Q: The target is a Niastella ribosome hibernation-promoting factor of the HPF/YfiA family. How can a minibinder cover a surface where aromatic rings lie among acidic and basic side chains, across both helix and strand?

Target sequence: MKLNFKSQDVKIDLSLEGMLRKKVTRLEKVFDRIAGLDVFLKKIDTSRKEKYEMEGRVFIPNTSFFCREKGDSVEDAINNVIENLTRQLRWKKEERVEIW

Starting binder: QLISEEEFERVAAEAEAAVAAGEGINYLYQSPIYQEYVELLREQGIELSPETERLEYRLVRLFKRDPRAGLEEFRRLIDALA

Modelled complex:
């Protein structure tokens, strides 16, 4: 699938891209017709927990799903986005479980 | 206690509007009530099991038909997990 990874105030290096691509394989296990994933990562100016925010949009035939998650680390923010999108993809896969 | 009646009513109104606009699922997964539920699962180390997935799928289907009733069930789940 196509992966577009952008950021603000966080440097994207090979290590970070590798981490994202490893976690993205979990989406592909849930839904086999993923066209692409757009993610945007930014650092939040705060002295508290959840220093990072990530937006994710996964594209499948005829629709897309979006989420915005925070995390204490870049990895946590990525994990939270992947988990949320996984739940939405699983729901889409099961939505045709109907009456009868 | 975690979700006040005032916040519940606001989220329910927004969810009803979102469902009417055909965007109910997108709203649900970003809503404060769903986010609280997920945060409680994370805090308690509860993994996505077949049982948890089946329960969640049932509540999401209820939400699509009747957003208020679906949110009520998520709130009950939050209260039970807290």
């Amino acid at each position: 699938m196509k992966l577009n990874f952008k950021s603000q105030d966080v440097k994207i290096d090979l290590s970070l891209e590798g981490m994202l691509r490893k976690k993205v394989t979990r989406l592909e296990k849930v839904f086999d017709r993923i066209a692409g994933l757009d993610v945007f990562l930014k650092k939040i100016d705060t002295s508290r927990k959840e220093k990072y925010e990530m937006e994710g949009r996964v594209f499948i035939p005829n629709t897309s799903f979006f989420c915005r998650e925070k995390g204490d680390s870049v990895e946590d923010a990525i994990n939270n986005v992947i988990e949320n999108l996984t739940r939405q993809l699983r729901w889409k896969k099961e939505e045709r479980v109907e009456i009868w | 206690q975690l979700i006040s009646e005032e916040e519940f009513e606001r989220v329910a109104a927004e969810a009803e509007a979102a469902v009417a606009a055909g965007e109910g699922i997108n709203y649900l997964y970003q809503s404060p009530i769903y986010q609280e539920y997920v945060e409680l699962l994370r805090e308690q180390g509860i993994e996505l099991s077949p049982e948890t997935e089946r329960l969640e799928y049932r509540l999401v289907r209820l939400f699509k038909r009747d957003p208020r009733a679906g949110l009520e069930e998520f709130r009950r789940l939050i209260d039970a997990l807290a």

A: It has to shield the rings from water while satisfying nearby charges and backbone groups. The starting binder has no reliable pose. All structures and effects here come from prediction, with no binding measured.

Q: What does the charge reversal E53→K do in the binder's fourth helix?

A: Predicted binding is reduced. Neither version docks convincingly, so contacts offer no explanation.

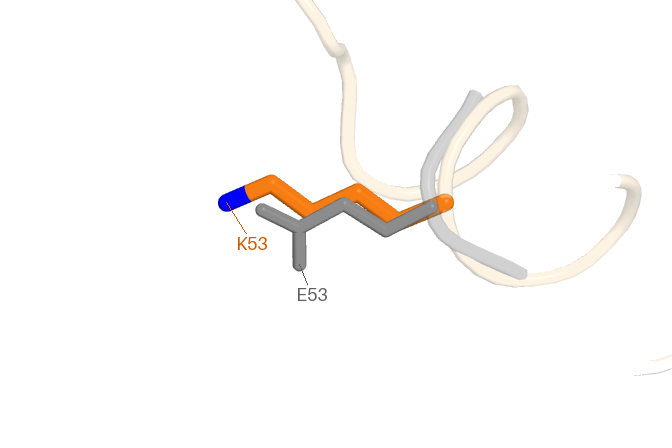
E53→K, with the old binder laid onto the new pose, old side chain gray and new orange; target residues, otherwise blue, are too distant to appear. The close-ups each come from a single predicted structure, whose polar contacts are dashed; the discussion ignores those that don't recur across predictions.

Q: And Q30→F/R42→Q, in the second and third helices?

A: This variant also scores below the start. It adds a ring and removes a charge, but the pose remains unresolved.

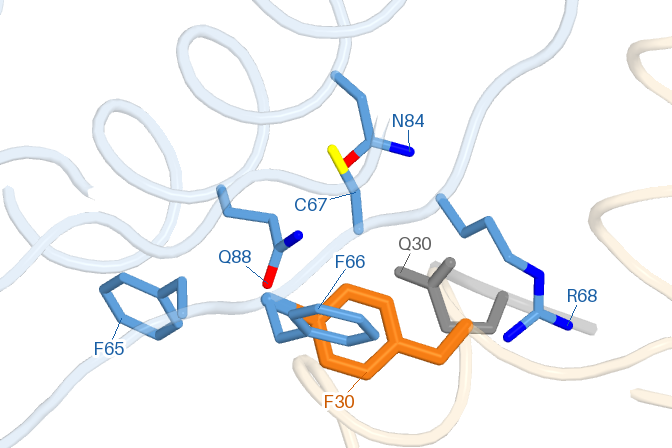
Q30→F beside target F65, F66, C67 and R68.

Q: What about Y29→P/K64→R, in the second and fourth helices?

A: Predicted binding is essentially unchanged. Without a settled interface, that says little about either position, and the start remains the current lead.

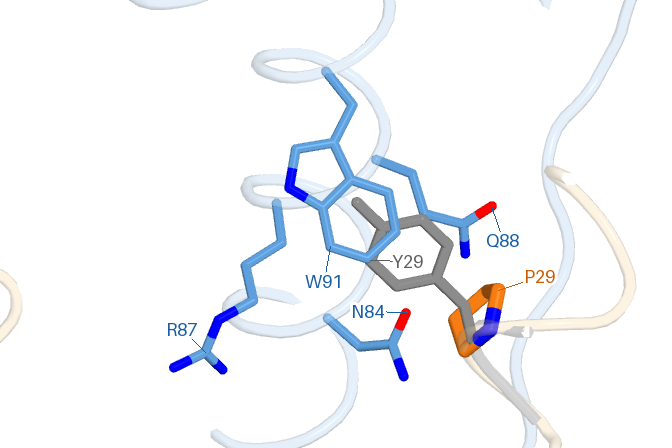
Y29→P beside target N84, R87, Q88 and W91.

Q: How does N26→V/E53→Q fare?

A: The modelled interaction gets much stronger, and this becomes the current lead. A definite pose appears, with binder V26, in the second helix, against target F65 and F66. Q53 finds no consistent partner. Valine plausibly suits those rings, but losing the charge at 53 may also matter.

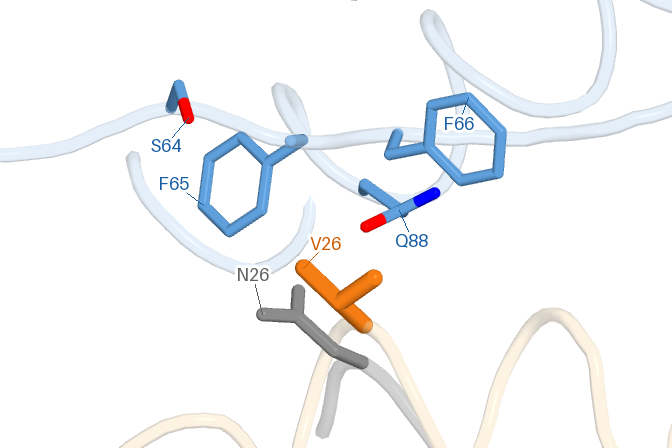
N26→V beside target F65, F66 and Q88.

Q: Next, Q30→E/K64→V?

A: It falls far behind in the prediction, with no dependable pose. Binder Q30 lay against target C67 and hydrogen-bonded to the R68 backbone. Binder K64 rested on target W91 and formed a salt bridge with E95, which valine cannot do. Either substitution could be responsible.

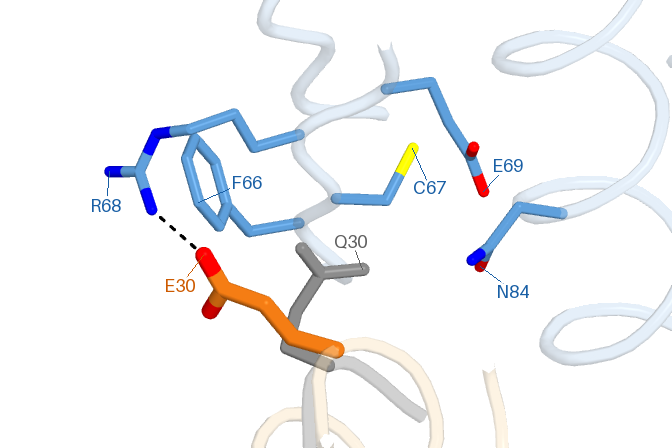
Q30→E beside target C67, R68 and E69.

Q: What follows from Y34→R/L48→H, in the third helix and following loop?

A: The calculation disfavors it. Both original residues leaned on target R87, and Y34 also hydrogen-bonded to it. Now R34 only grazes target E69 and N84, while H48 hydrogen-bonds to target E83. The binder shifts, losing packing on target F65, F66 and C67. Putting arginine near R87 may contribute through repulsion.

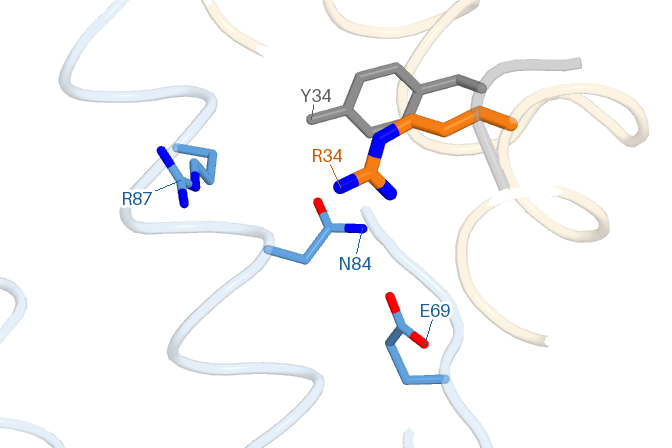
Y34→R beside target E69, N84 and R87.

Q: And I25→N/V38→P?

A: Predicted binding is greatly reduced, and docking becomes uncertain. Binder I25 covered target F65 and W91, whereas V38 just brushed target R87. Asparagine is a poor nonpolar cover, and proline could distort the third helix.

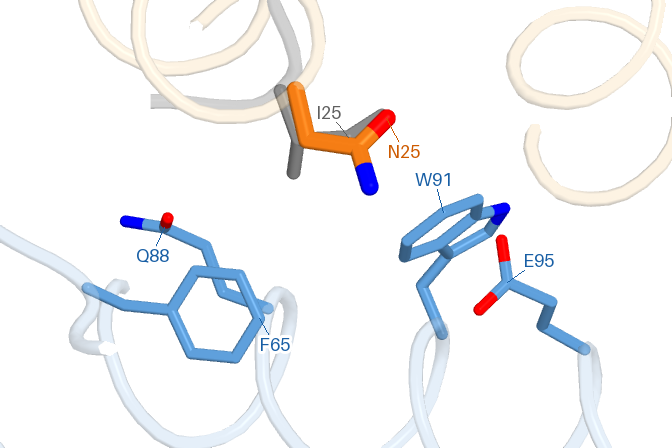
I25→N, laid onto the earlier design's pose, beside target F65 and W91.

Q: What happens with Y29→L/L41→I?

A: The variant scores far below the current lead and has no clear pose. Binder Y29 lay across target R87 and Q88, its backbone hydrogen-bonding to N84; L41 hardly reached R87. Losing the broad ring seems the likelier cause, though this pair cannot establish that.

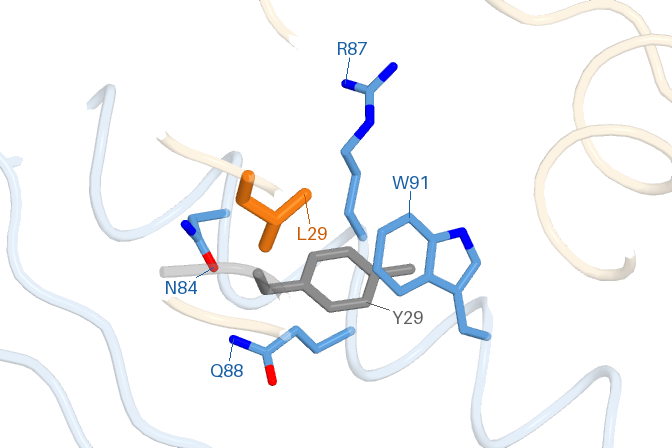
Y29→L beside target N84, R87 and Q88.

Q: How about Y29→P/Y57→F?

A: The modelled interaction gets much weaker, leaving no trustworthy pose. Proline removes the ring at 29 and may bend the helix. Binder Y57 sat against target R90, W91 and E94; phenylalanine retains its ring, but the missing hydroxyl's effect cannot be separated out.

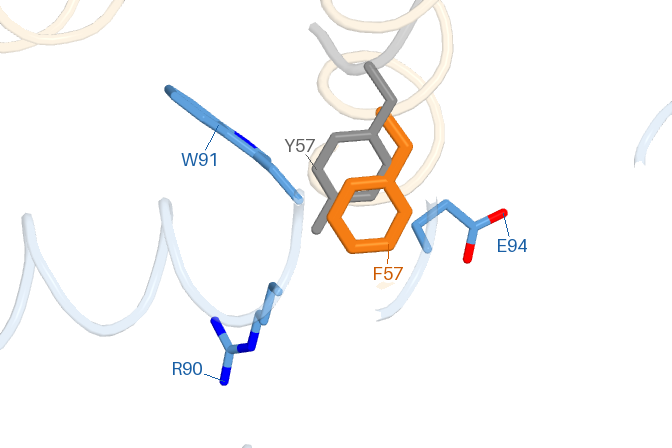
Y57→F beside target R90, W91 and E94.

Q: What does Q30→E do alone?

A: It is strongly disfavored by the calculation, and suffices to unsettle the pose. Glutamate has nearly glutamine's shape but cannot donate a hydrogen bond, and its charge may be costly against the target's C67 and R68 backbone.

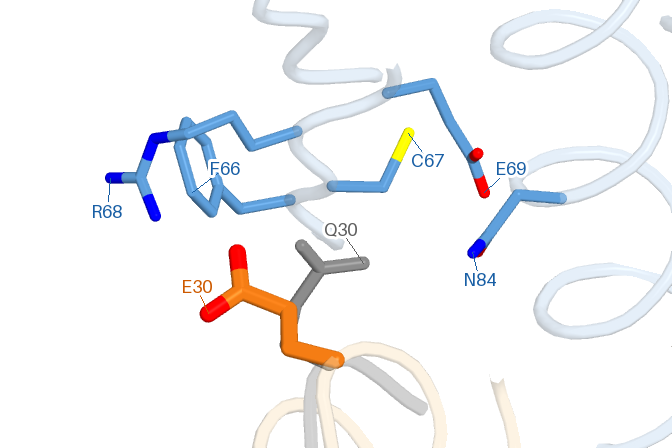
Q30→E beside target F66, C67 and R68.

Q: And Q30→Y?

A: Predicted binding is sharply reduced, again without a credible pose. Tyrosine can donate a hydrogen bond, but is bulkier and stiffer. Together, these variants suggest that the target strand needs both glutamine's size and its neutral amide.

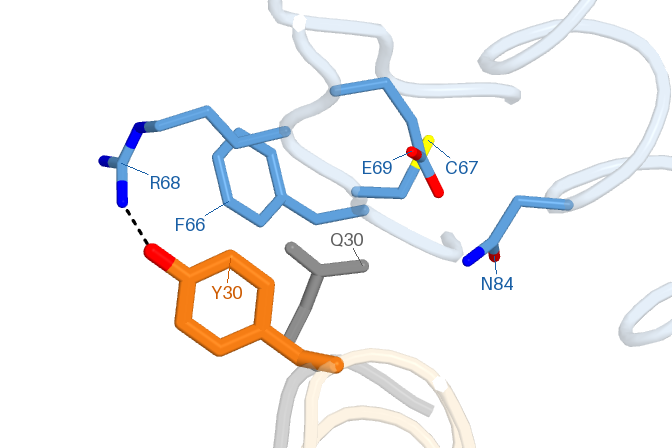
Q30→Y beside target C67, R68 and E69.

Q: What about Y29→P/R42→D?

A: It comes out far behind in the prediction, with no stable placement. Besides sacrificing the Y29 ring, it replaces binder R42, which formed a salt bridge with target E83, with a potentially repelling acid.

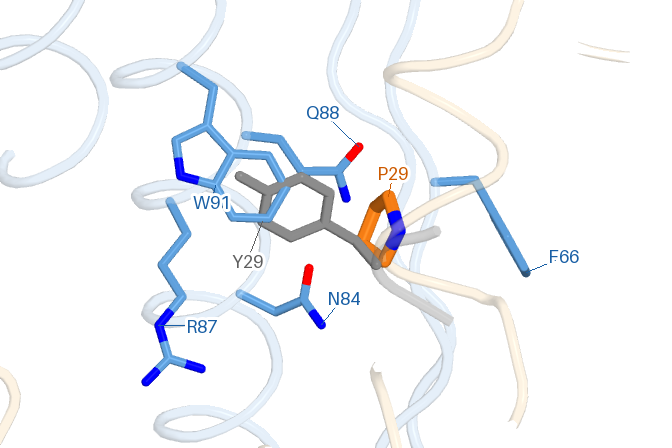
Y29→P beside target N84, R87 and Q88.

Q: How does V26→M/L48→I compare?

A: It scores far below the current lead. Binder I48 still meets target R87, but M26 keeps only F66 of valine's target partners. Binder I25 leaves target F65, Y57 leaves target W91, and Q30 loses its bond to the target's R68 backbone. The longer methionine may push the helix away.

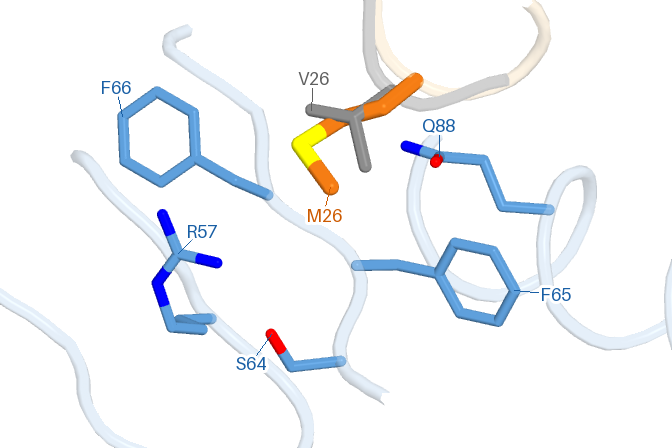
V26→M beside target S64, F65 and F66.

Q: What does Q35→R do in the third helix?

A: Predicted binding is improved, making this the current lead. Glutamine hydrogen-bonded to target E69; arginine forms a salt bridge there and bonds to the target's R68 backbone. Its charge and reach probably suit this spot. Binder Q30 also gains packing and a backbone hydrogen bond at target F66.

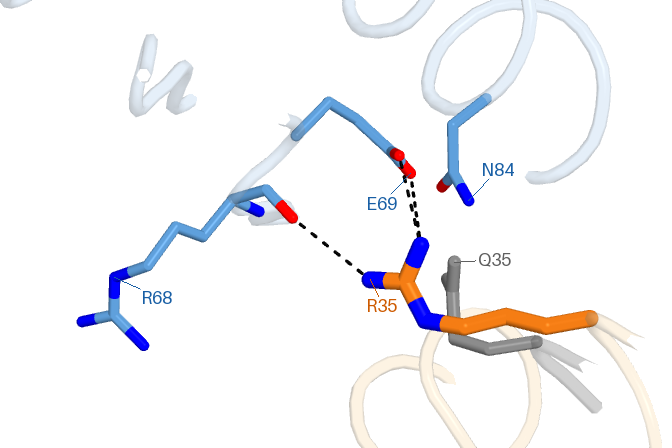
Q35→R beside target R68 and E69.

Q: And Y29→Q?

A: The modelled interaction gets far weaker. Binder Q29 hydrogen-bonds to target N84 and touches W91, but gives up tyrosine's packing on R87 and Q88. Binder I25 and V26 also leave target F65. This lone substitution suggests that the ring helps seat the whole helix.

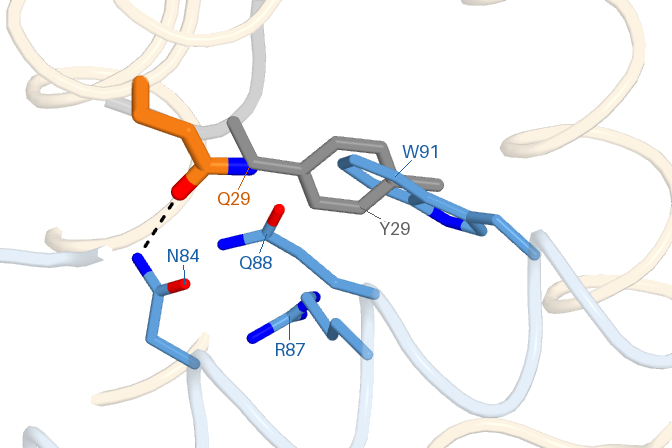
Y29→Q beside target N84, R87, Q88 and W91.

Q: What about L41→I/L48→K?

A: The pair is disfavored by the calculation. Both leucines only skimmed target R87; I41 still does, and K48 has no lasting contact. Binder E47 gains a salt bridge with R87, but binder R42 approaches that same positive charge and Q30 loses hold of target F66. The cost may be indirect.

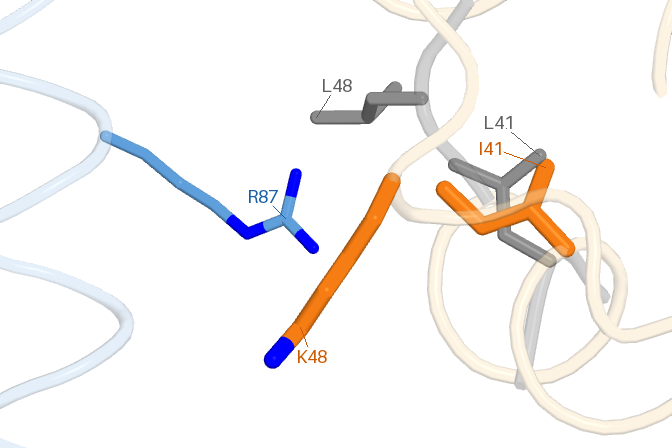
L48→K and L41→I beside target R87.

Q: How does R35→W/V60→W fare?

A: Predicted binding is greatly reduced. Binder W35 hydrogen-bonds to target E69 but forfeits arginine's salt bridge and backbone bond. W60, in the fourth helix, meets target W91 as valine did. Binder Q30 and Y34 lose hydrogen bonds to target F66 and R87, respectively. Lost charge and added bulk could both contribute.

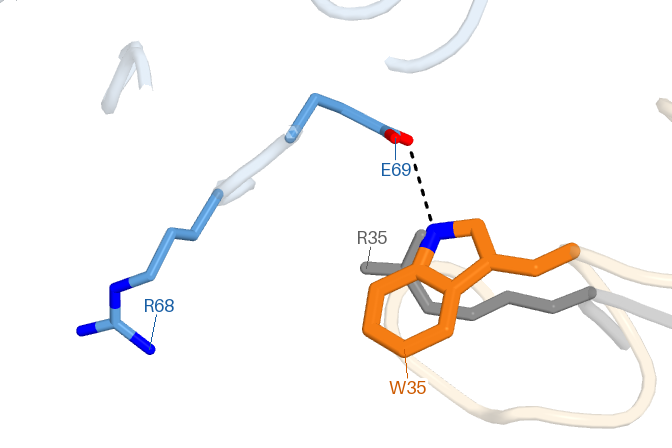
R35→W beside target R68 and E69.

Q: And V26→S/S49→D?

A: This comes out ahead in the prediction and becomes the current lead. Binder S26 gives up target F65 but stays against F66, adding hydrogen bonds to its backbone and to target Q88. Loop position 49 makes no persistent contact either way. Binder E23 gains a salt bridge with target R57, while some polar contacts of binder Y34, R35 and E56 disappear. Serine's small size and hydroxyl may explain the gain, though aspartate could contribute.

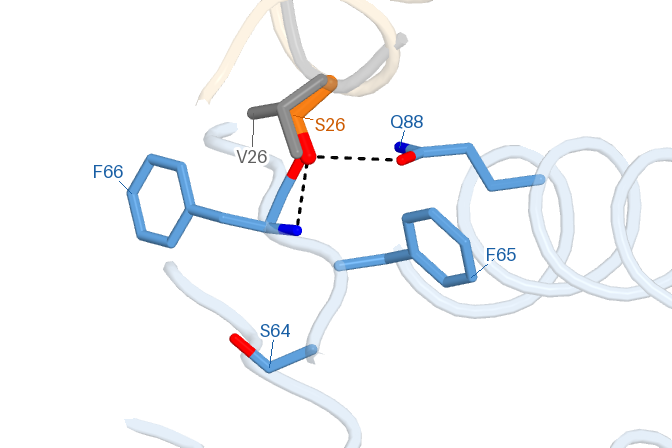
V26→S beside target F65, F66 and Q88.

Q: Which design is best overall?

A: That last variant, which carries N26→S/Q35→R/S49→D/E53→Q, scores far above the start and has a confidently predicted interface.

Final binder: QLISEEEFERVAAEAEAAVAAGEGISYLYQSPIYREYVELLREQGIELDPETQRLEYRLVRLFKRDPRAGLEEFRRLIDALA

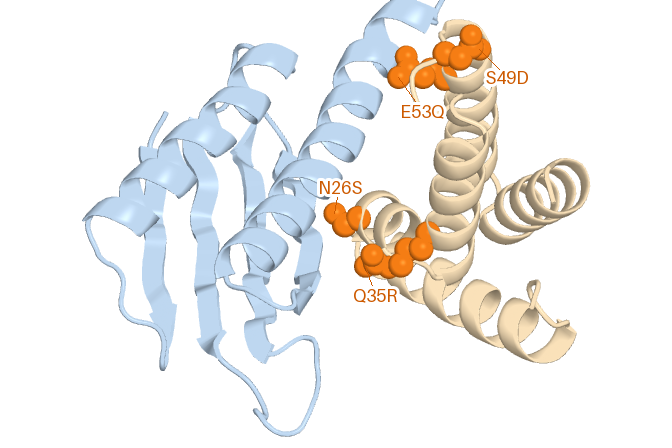
The final complex, target pale blue and binder pale orange, with side chains that differ from the start as orange spheres.

Q: What does this target want from a binder?

A: The predictions favor a closely fitted second helix: nonpolar I25 on target F65 and W91, compact serine or valine at 26 against target F66, aromatic Y29 across target R87 and Q88, and the Q30 amide along the target's strand backbone. The evidence is clearest for 29 and 30, which were changed alone, as was 35, where arginine pairs with target E69.

Around these, the model places binder Y34 on target R87, and binder Y57, V60 and K64 around target W91. Binder E23, R42, E47, R61 and K64 pair with target R57, E83, R87, E98 and E95, respectively, though their individual worth is untested.

The predictions argue against acid or bulk at 30 and against losing the ring at 29. Less firmly, because substitutions came in pairs, they discourage helical prolines, a long side chain at 26, and removing the positive charges that face target glutamates.